# Mutations in a minibinder against an Archaeoglobales DUF7768 protein

The target was a DUF7768 domain-containing protein from Archaeoglobales.

Target sequence: MRIVFVCSPFQGKAENIEKAKEYCRFVLEKGCIPLAPHIYFSQFMDDNNPEERRKALEMNKRLMEFCDELWIFGEEITEGMKEEIEHFRKIMGESRIRKIV

Starting binder sequence: GKSAEEIFSEQFDEYYDENAETLDEILEENGDEYDAEEIEREFPRQFARLEKALEEIFKELNQ

Backbone model:
């Protein structure tokens, strides 16, 4: 099974967490394993704390090394998502990035 | 409060359980489209790899 980095909006919003769970289901339906750090870290990462936000971003970038692909979900591309996409493109290549409507 | 390691463990266990439940629903609904035996073997193995990676990264970032 491939591991897929779930790239979707978070911004500390519960609606985005629920949407990310739906995106994880989509990845599972494709026979892949979803990695969605924003769901995973939402309980102990204070989005208003700059140090915790920095740690979360660093952790996400490190976790990308264990993913086979990055899938982009949602209509909006946030600044955080742009950083994730650019980093993944640099380390894994454009061919491993997919936009999911 | 809770240590970062306790929060990490609790969040990962919940994340695993939610995805496992979702996978069970998918296989019940559309199992003919999948090699269910391979998925049930590979799913816990890949999550174990992710858990180990998260533990290592978490230690590095929390010094």

All structures and binding outcomes described here were computed, not measured.

## Trial 1: N19Q

Asn19, in the binder's first helix, lay against target Leu28. When N19Q was tried, predicted binding rose. Gln19 touched target Pro34 instead, perhaps reaching it through the extra methylene group. Elsewhere, binder Phe43 met target Met1, and binder Glu18 lost its salt bridge to target Lys21. This variant became the working design.

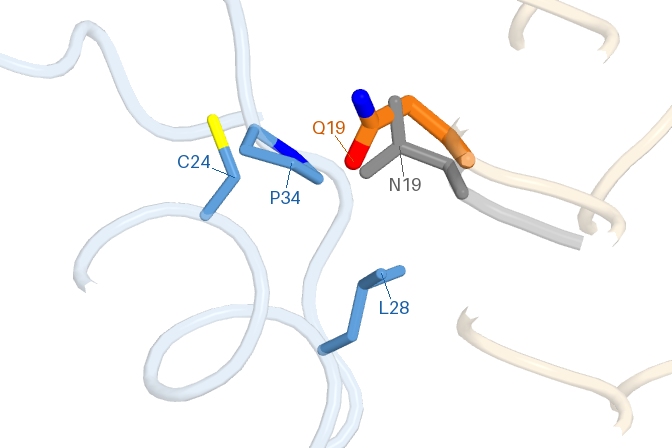
N19Q beside target Leu28 and Pro34, with the old side chain gray, the new one orange and target residues blue. Here and below, any dashes link polar atoms that lie close in one sampled model; the discussion ignores those that don't recur across predictions.

## Trial 2: Y15N

Binder Tyr15, in the first helix, hydrogen-bonded to the backbone of target Pro34 and Ala36 and packed against Ala36, Ile39 and Tyr40. According to the model, Y15N greatly decreased binding. Asn15 contacted only target Tyr40, hydrogen-bonding to it, and was probably too short to reach the backbone groups. Tyr15 was retained.

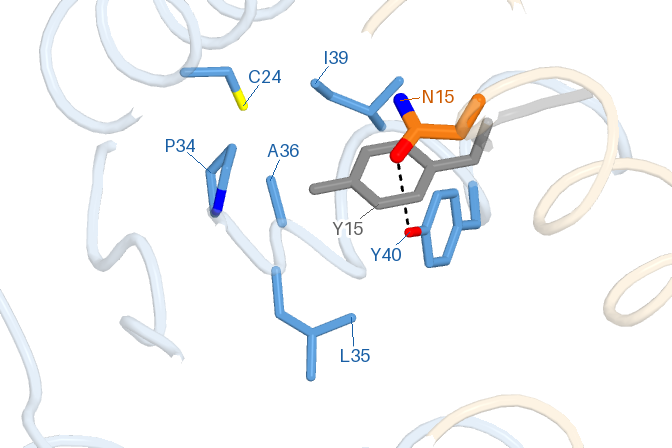
Y15N with target Pro34, Ala36, Ile39 and Tyr40.

## Trial 3: Q11A

This trial examined Q11A, which shortened a first-helix glutamine resting on target Tyr40 and Gln43. Predicted binding was essentially unaffected. Ala11 touched target Gln43 and Phe44, while binder Leu54 picked up target Tyr40, suggesting that the amide was dispensable. The working design kept Gln11.

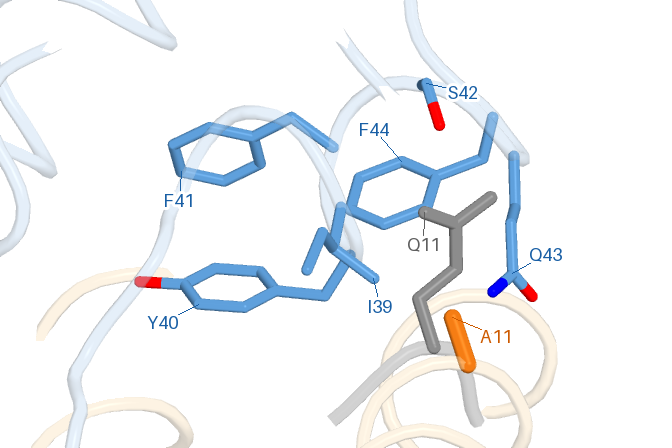
Q11A with target Tyr40, Gln43 and Phe44.

## Trial 4: L54Q

Leu54, in the binder's second helix, contacted target Leu63. With L54Q, modelled target engagement improved relative to the working design. Gln54 preserved that contact and added packing and a hydrogen bond with target Tyr40. Its amide plausibly gave the tyrosine a polar partner that leucine could not supply. L54Q was carried forward.

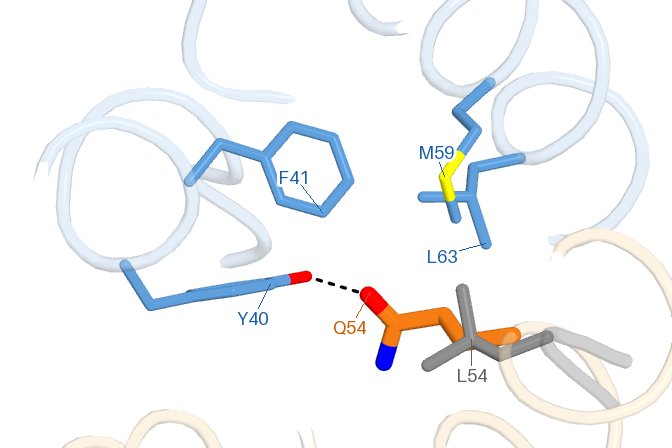
L54Q with target Tyr40, Phe41, Met59 and Leu63.

## Trial 5: F8G and F12Y

In the first helix, binder Phe8 sat against target Tyr40, Phe41 and Phe44, and binder Phe12 against the same tyrosine. When F8G and F12Y were tried together, computed binding dropped sharply.

The binder shifted, leaving Gly8 without a stable contact, while Tyr12 met target Ile77, Lys82 and Ile85 and hydrogen-bonded to Glu86. Glycine may have removed an aromatic anchor and loosened the helix, but the two mutations' effects could not be separated. Neither was kept.

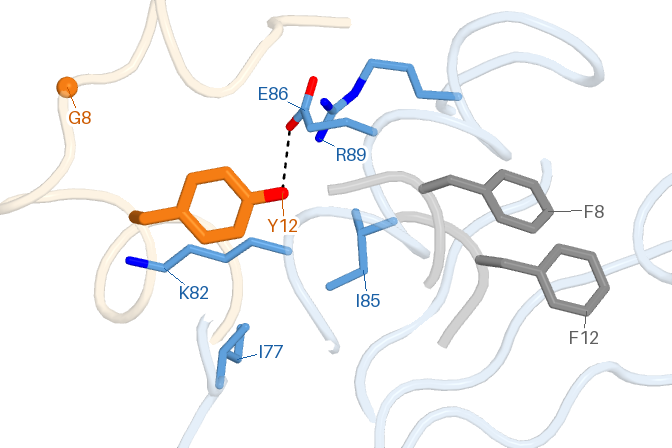
F8G and F12Y with target Ile77, Lys82, Ile85 and Glu86, the old binder superimposed on the new pose.

## Trial 6: Q54L and L61V

In the second helix, binder Gln54 engaged target Tyr40 and Leu63, and binder Leu61 touched target Glu58 and Met59. The model indicated that Q54L with L61V decreased binding. Leu54 held only target Leu63, whereas Val61 kept its predecessor's partners and added target Lys55. Losing the hydrogen bond to Tyr40 was a likely cause, although valine may have contributed. Both mutations were discarded.

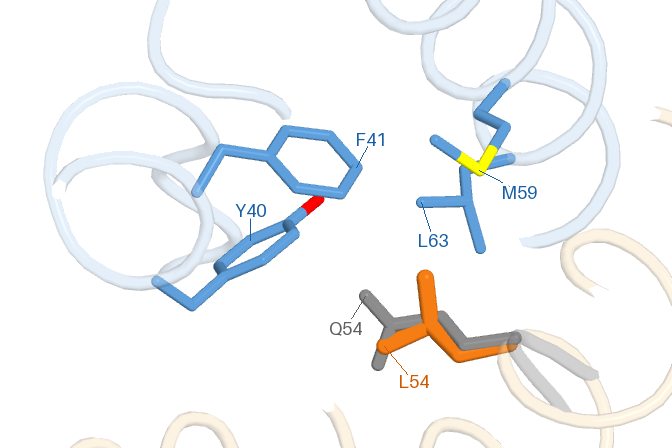
Q54L with target Tyr40, Phe41, Met59 and Leu63.

## Trial 7: Y15N

Y15N was examined again, now alongside binder Gln54, with Tyr15 still bonded to the backbone of target Pro34 and Ala36 and touching Ile39 and Tyr40. Predicted binding was greatly diminished. Asn15 merely packed against target Tyr40, and binder Leu50 lost target Leu35. Gln54 apparently could not compensate for the missing tyrosine, which stayed in the working design.

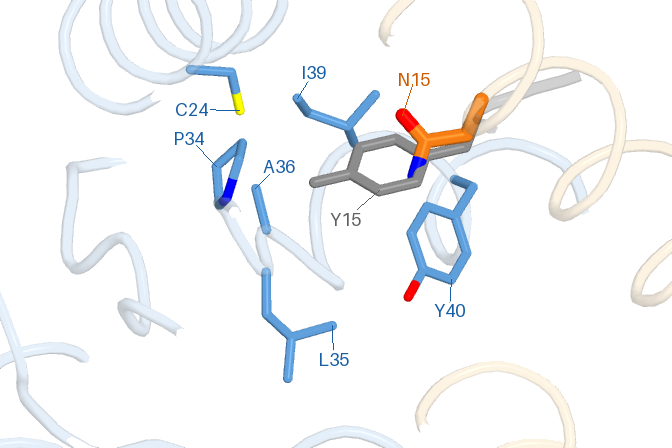
Y15N with target Pro34, Leu35, Ala36 and Tyr40.

## Trial 8: Q19N

Q19N restored the original first-helix residue where binder Gln19 touched target Pro34. Modelled engagement fell far below that of the working design, and the variant could not be placed reliably on the target. Shorter reach may have mattered, but the starting design had docked with Asn19, so the size of the loss was unexplained. Gln19 remained.

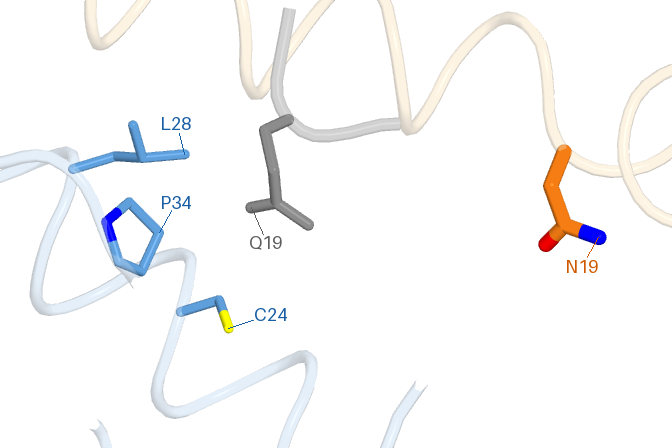
Q19N overlaid on the earlier design's pose, with target Cys24, Leu28 and Pro34.

## Trial 9: E38Y

Binder Glu38, in the second helix, only grazed target Met1. When E38Y was tried, predicted binding held steady. Tyr38 lay against Met1 and hydrogen-bonded to its backbone, but contacts with a potentially mobile chain end may have been worth little. The mutation was not adopted.

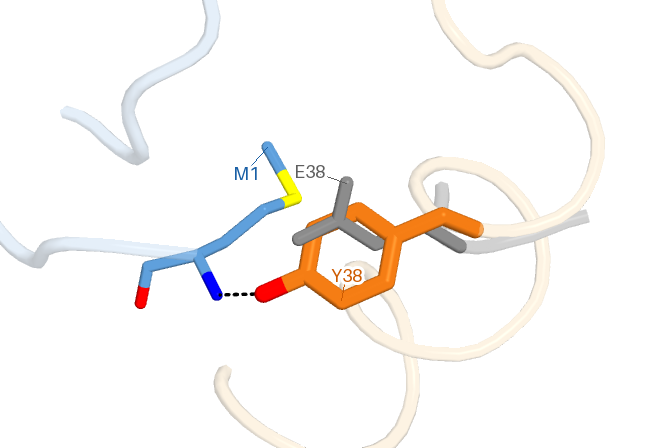
E38Y with target Met1.

## Trial 10: Y15H

Y15H put a smaller ring where binder Tyr15 joined the target backbone at Pro34 and Ala36 and touched Ile39 and Tyr40. According to the model, it strongly decreased binding. His15 retained only packing with target Tyr40, and binder Phe43 and Gln46 lost their interactions with target Met1. An aromatic ring seemed insufficient without tyrosine's length and hydroxyl, and Tyr15 was kept.

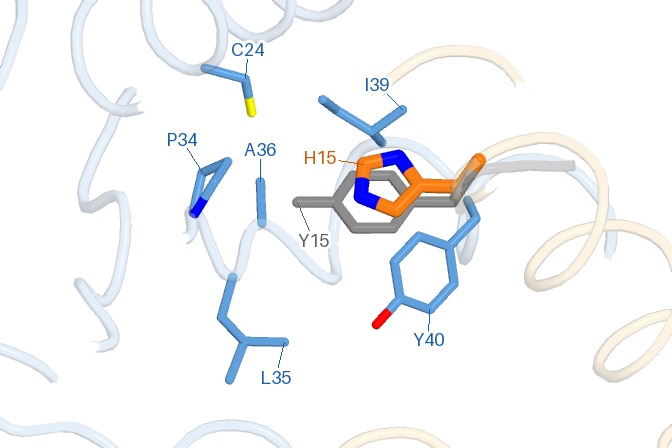
Y15H with target Pro34, Ala36, Ile39 and Tyr40.

## Trial 11: Q19M

This trial examined Q19M, which replaced the binder glutamine beside target Pro34 with a nonpolar residue of similar length. Computed binding was greatly diminished. Met19 touched target Leu28, Ile33 and Pro34, although binder Phe43 lost target Met1. These contacts did not readily explain the decline. Taken with Q19N, it suggested that both length and polarity mattered, and Gln19 stayed.

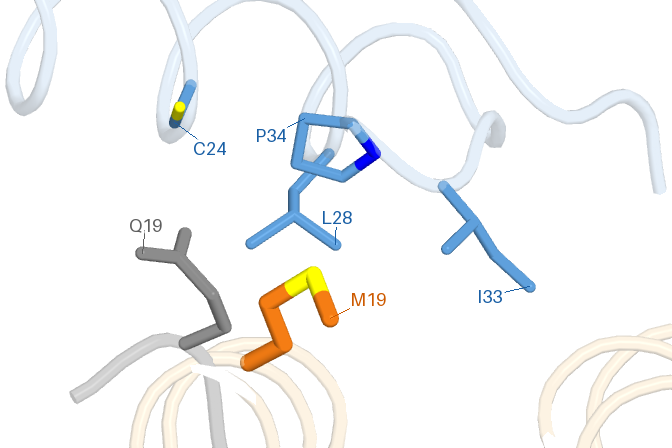
Q19M with target Leu28, Ile33 and Pro34.

## Trial 12: A53W and I57D

In the second helix, binder Ala53 faced target Phe66, and binder Ile57 packed against target Met59, Arg62 and Leu63. With A53W and I57D together, predicted engagement was much reduced relative to the working design. No dependable binding arrangement emerged. Crowding by tryptophan or aspartate's charge on a largely nonpolar patch could each have been responsible. Both were dropped.

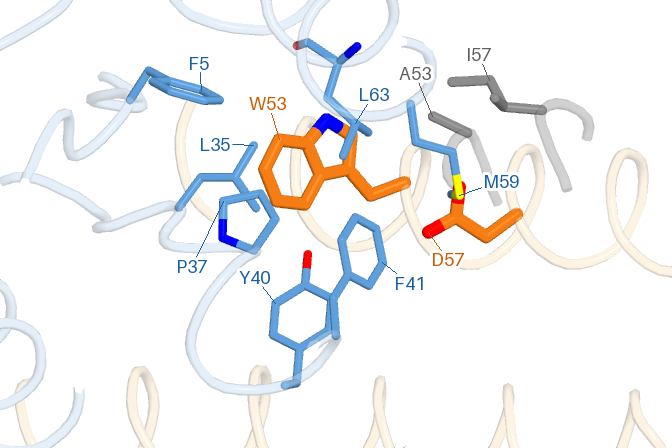
A53W and I57D overlaid on the earlier design's pose, with target Leu35, Tyr40, Met59 and Leu63.

## Trial 13: Q54V

Binder Gln54 hydrogen-bonded to target Tyr40 and packed against both it and Leu63. When Q54V was tried, modelled binding fell. Val54 reached only Leu63, as leucine had, supporting the inference that this second-helix position benefited from a polar link to Tyr40. Gln54 was retained.

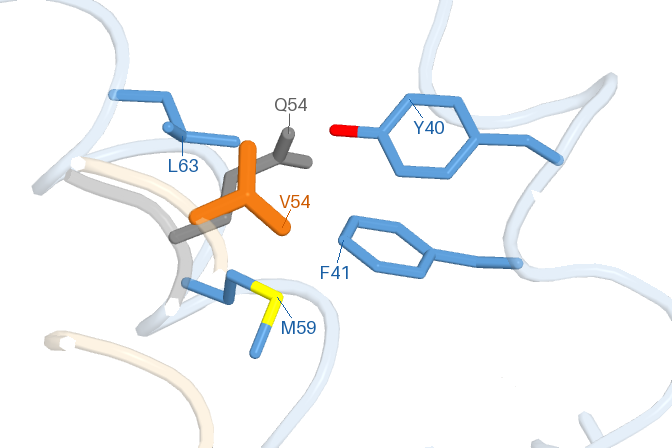
Q54V with target Tyr40 and Leu63.

## Trial 14: E18A

Binder Glu18, in the first helix, made only marginal contact with target Lys21. In the model, E18A left binding about the same. Ala18 had no persistent target partner, suggesting that the charge pair had contributed little. The working design was unchanged.

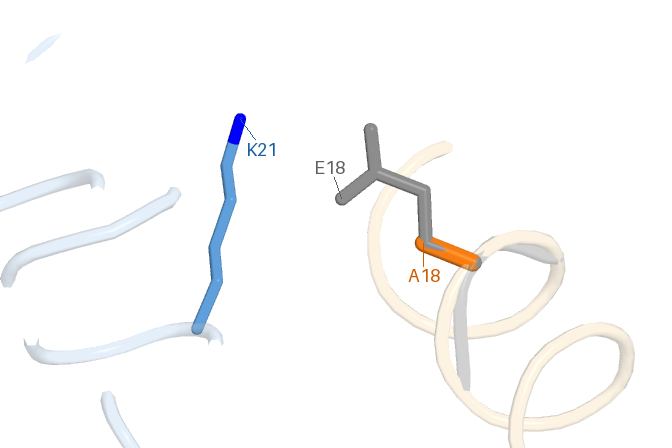
E18A with target Lys21.

## Trial 15: A53I

Here A53I was examined, enlarging the second-helix alanine that rested on target Phe66. Predicted binding was severely diminished, and the binder's placement became uncertain. With binder Ile57 untouched, the result pointed to position 53 itself, where there was probably too little room for a branched side chain. Ala53 was kept.

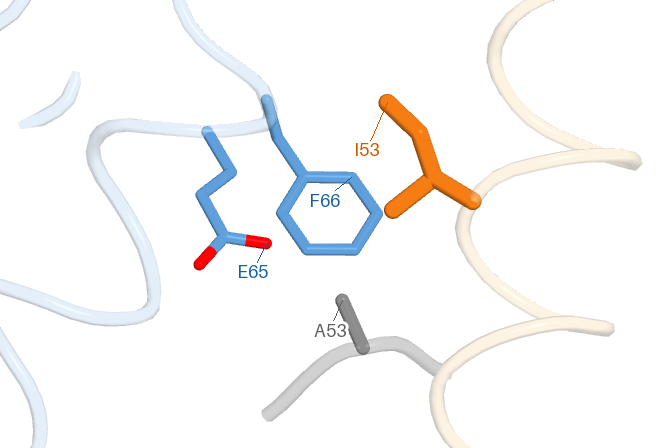
A53I overlaid on the earlier design's pose, with target Glu65 and Phe66.

## Trial 16: F58Y

Binder Phe58, in the second helix, leaned on target Met59. With F58Y, computed engagement was comparable to that of the working design. Tyr58 made the same contact, so the ring apparently did the work and the hydroxyl added little. The mutation was not carried forward.

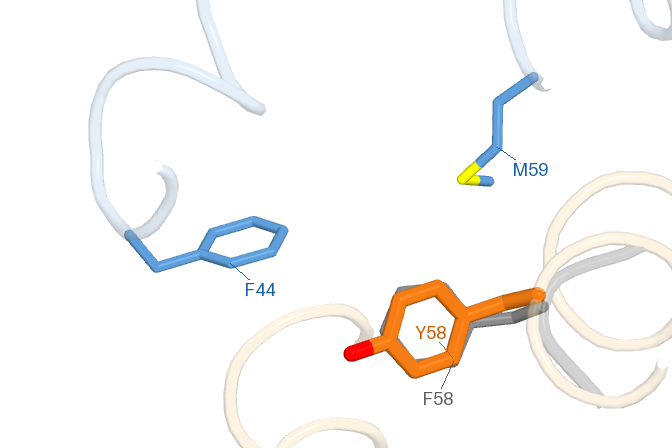
F58Y with target Phe44 and Met59.

## Trial 17: E60Q

Binder Glu60, late in the second helix, formed a salt bridge with target Arg62. When E60Q was tried, predicted binding stayed roughly level. Gln60 hydrogen-bonded to the same arginine, suggesting that a neutral partner sufficed. The working design kept Glu60.

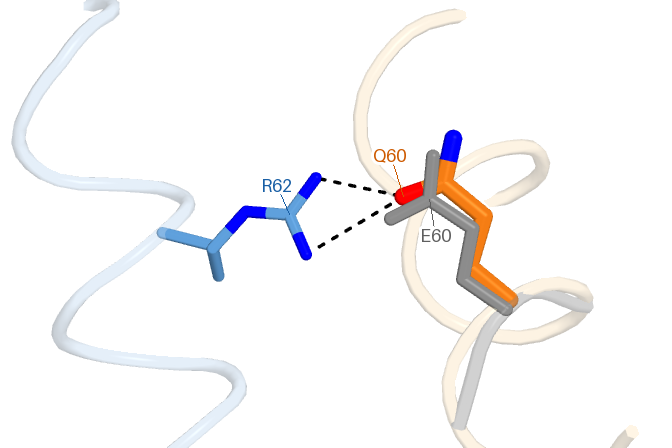
E60Q with target Arg62.

## Trial 18: A4I and I7M

Early in the first helix, binder Ala4 had no lasting target contact, while binder Ile7 touched target Phe44. According to the model, A4I with I7M increased binding. Both new side chains packed against Phe44. Binder Gln54 gained target Met59 and binder Phe58 gained target Phe41, although hydrogen bonds to target Met1 and Lys55 were lost. Fuller nonpolar coverage of Phe44 was a plausible explanation, but neither mutation was tested alone. Both entered the working design.

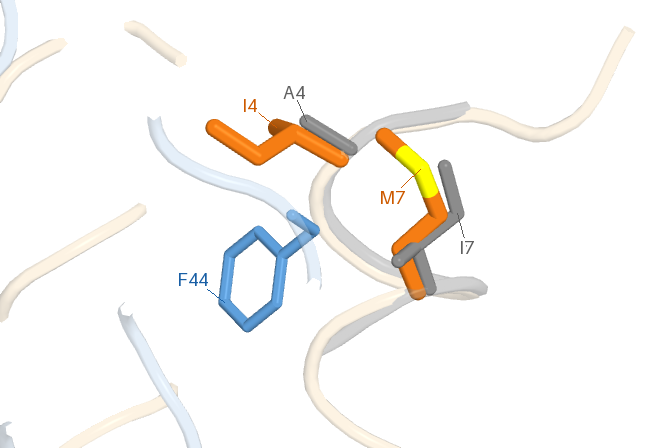
A4I and I7M with target Phe44.

## Trial 19: Q46S

This trial examined Q46S, shortening a second-helix glutamine that lay across target Ile3 and Ile33. Predicted binding was diminished. Ser46 reached only Ile33, and the contacts just gained by binder Gln54 and Phe58 disappeared. Serine was probably too short to span both isoleucines, and Gln46 was retained.

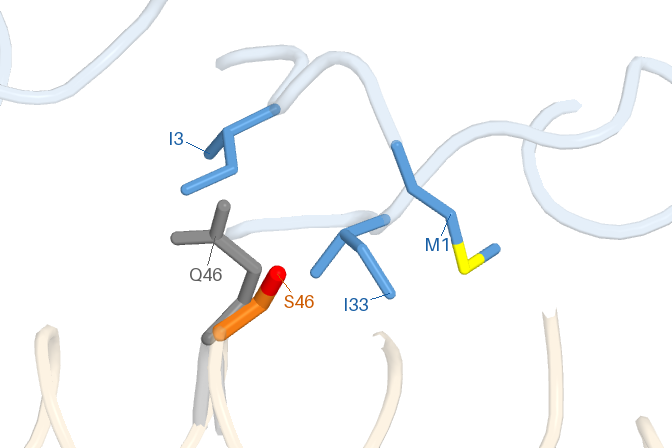
Q46S with target Met1, Ile3 and Ile33.

## The design with A4I, I7M, N19Q and L54Q

The best design came from trial 18. Its interface was modelled with confidence, and its predicted binding was far better than that of the starting binder.

Final binder sequence: GKSIEEMFSEQFDEYYDEQAETLDEILEENGDEYDAEEIEREFPRQFARLEKAQEEIFKELNQ

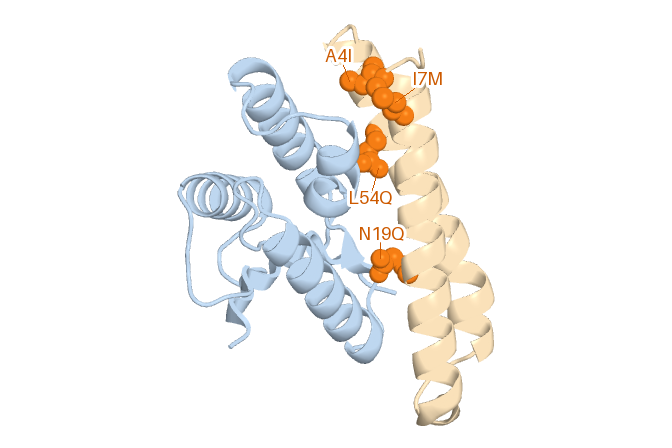
The final complex, with the target pale blue, the binder pale orange and the side chains of A4I, I7M, N19Q and L54Q as orange spheres.

## What the predictions favored

The predictions favored nonpolar coverage of target Tyr40, Phe41 and Phe44, supplied by binder Ile4, Met7, Phe8, Phe12 and an aromatic ring at 58. Binder Ile57 covered the patch around target Met59 and Leu63. Apart from 58, these positions were changed only in pairs, so their individual importance remained uncertain.

Single mutations gave clearer preferences in the binder: tyrosine at 15 to reach the backbone of target Pro34 and Ala36, glutamine at 54 to hydrogen-bond with target Tyr40, a long side chain at 46 to span target Ile3 and Ile33, and a small one at 53 opposite target Phe66. Glutamine was also preferred at 19, although it showed no steady target contact in the final complex.

The predictions argued against shortening binder residues 15, 19 or 46, making 19 or 54 nonpolar, enlarging 53, or using the pairs F8G with F12Y and A53W with I57D. The mutations tried at 11, 18, 38, 58 and 60 made little difference, and extra contacts alone did not reliably improve predicted binding.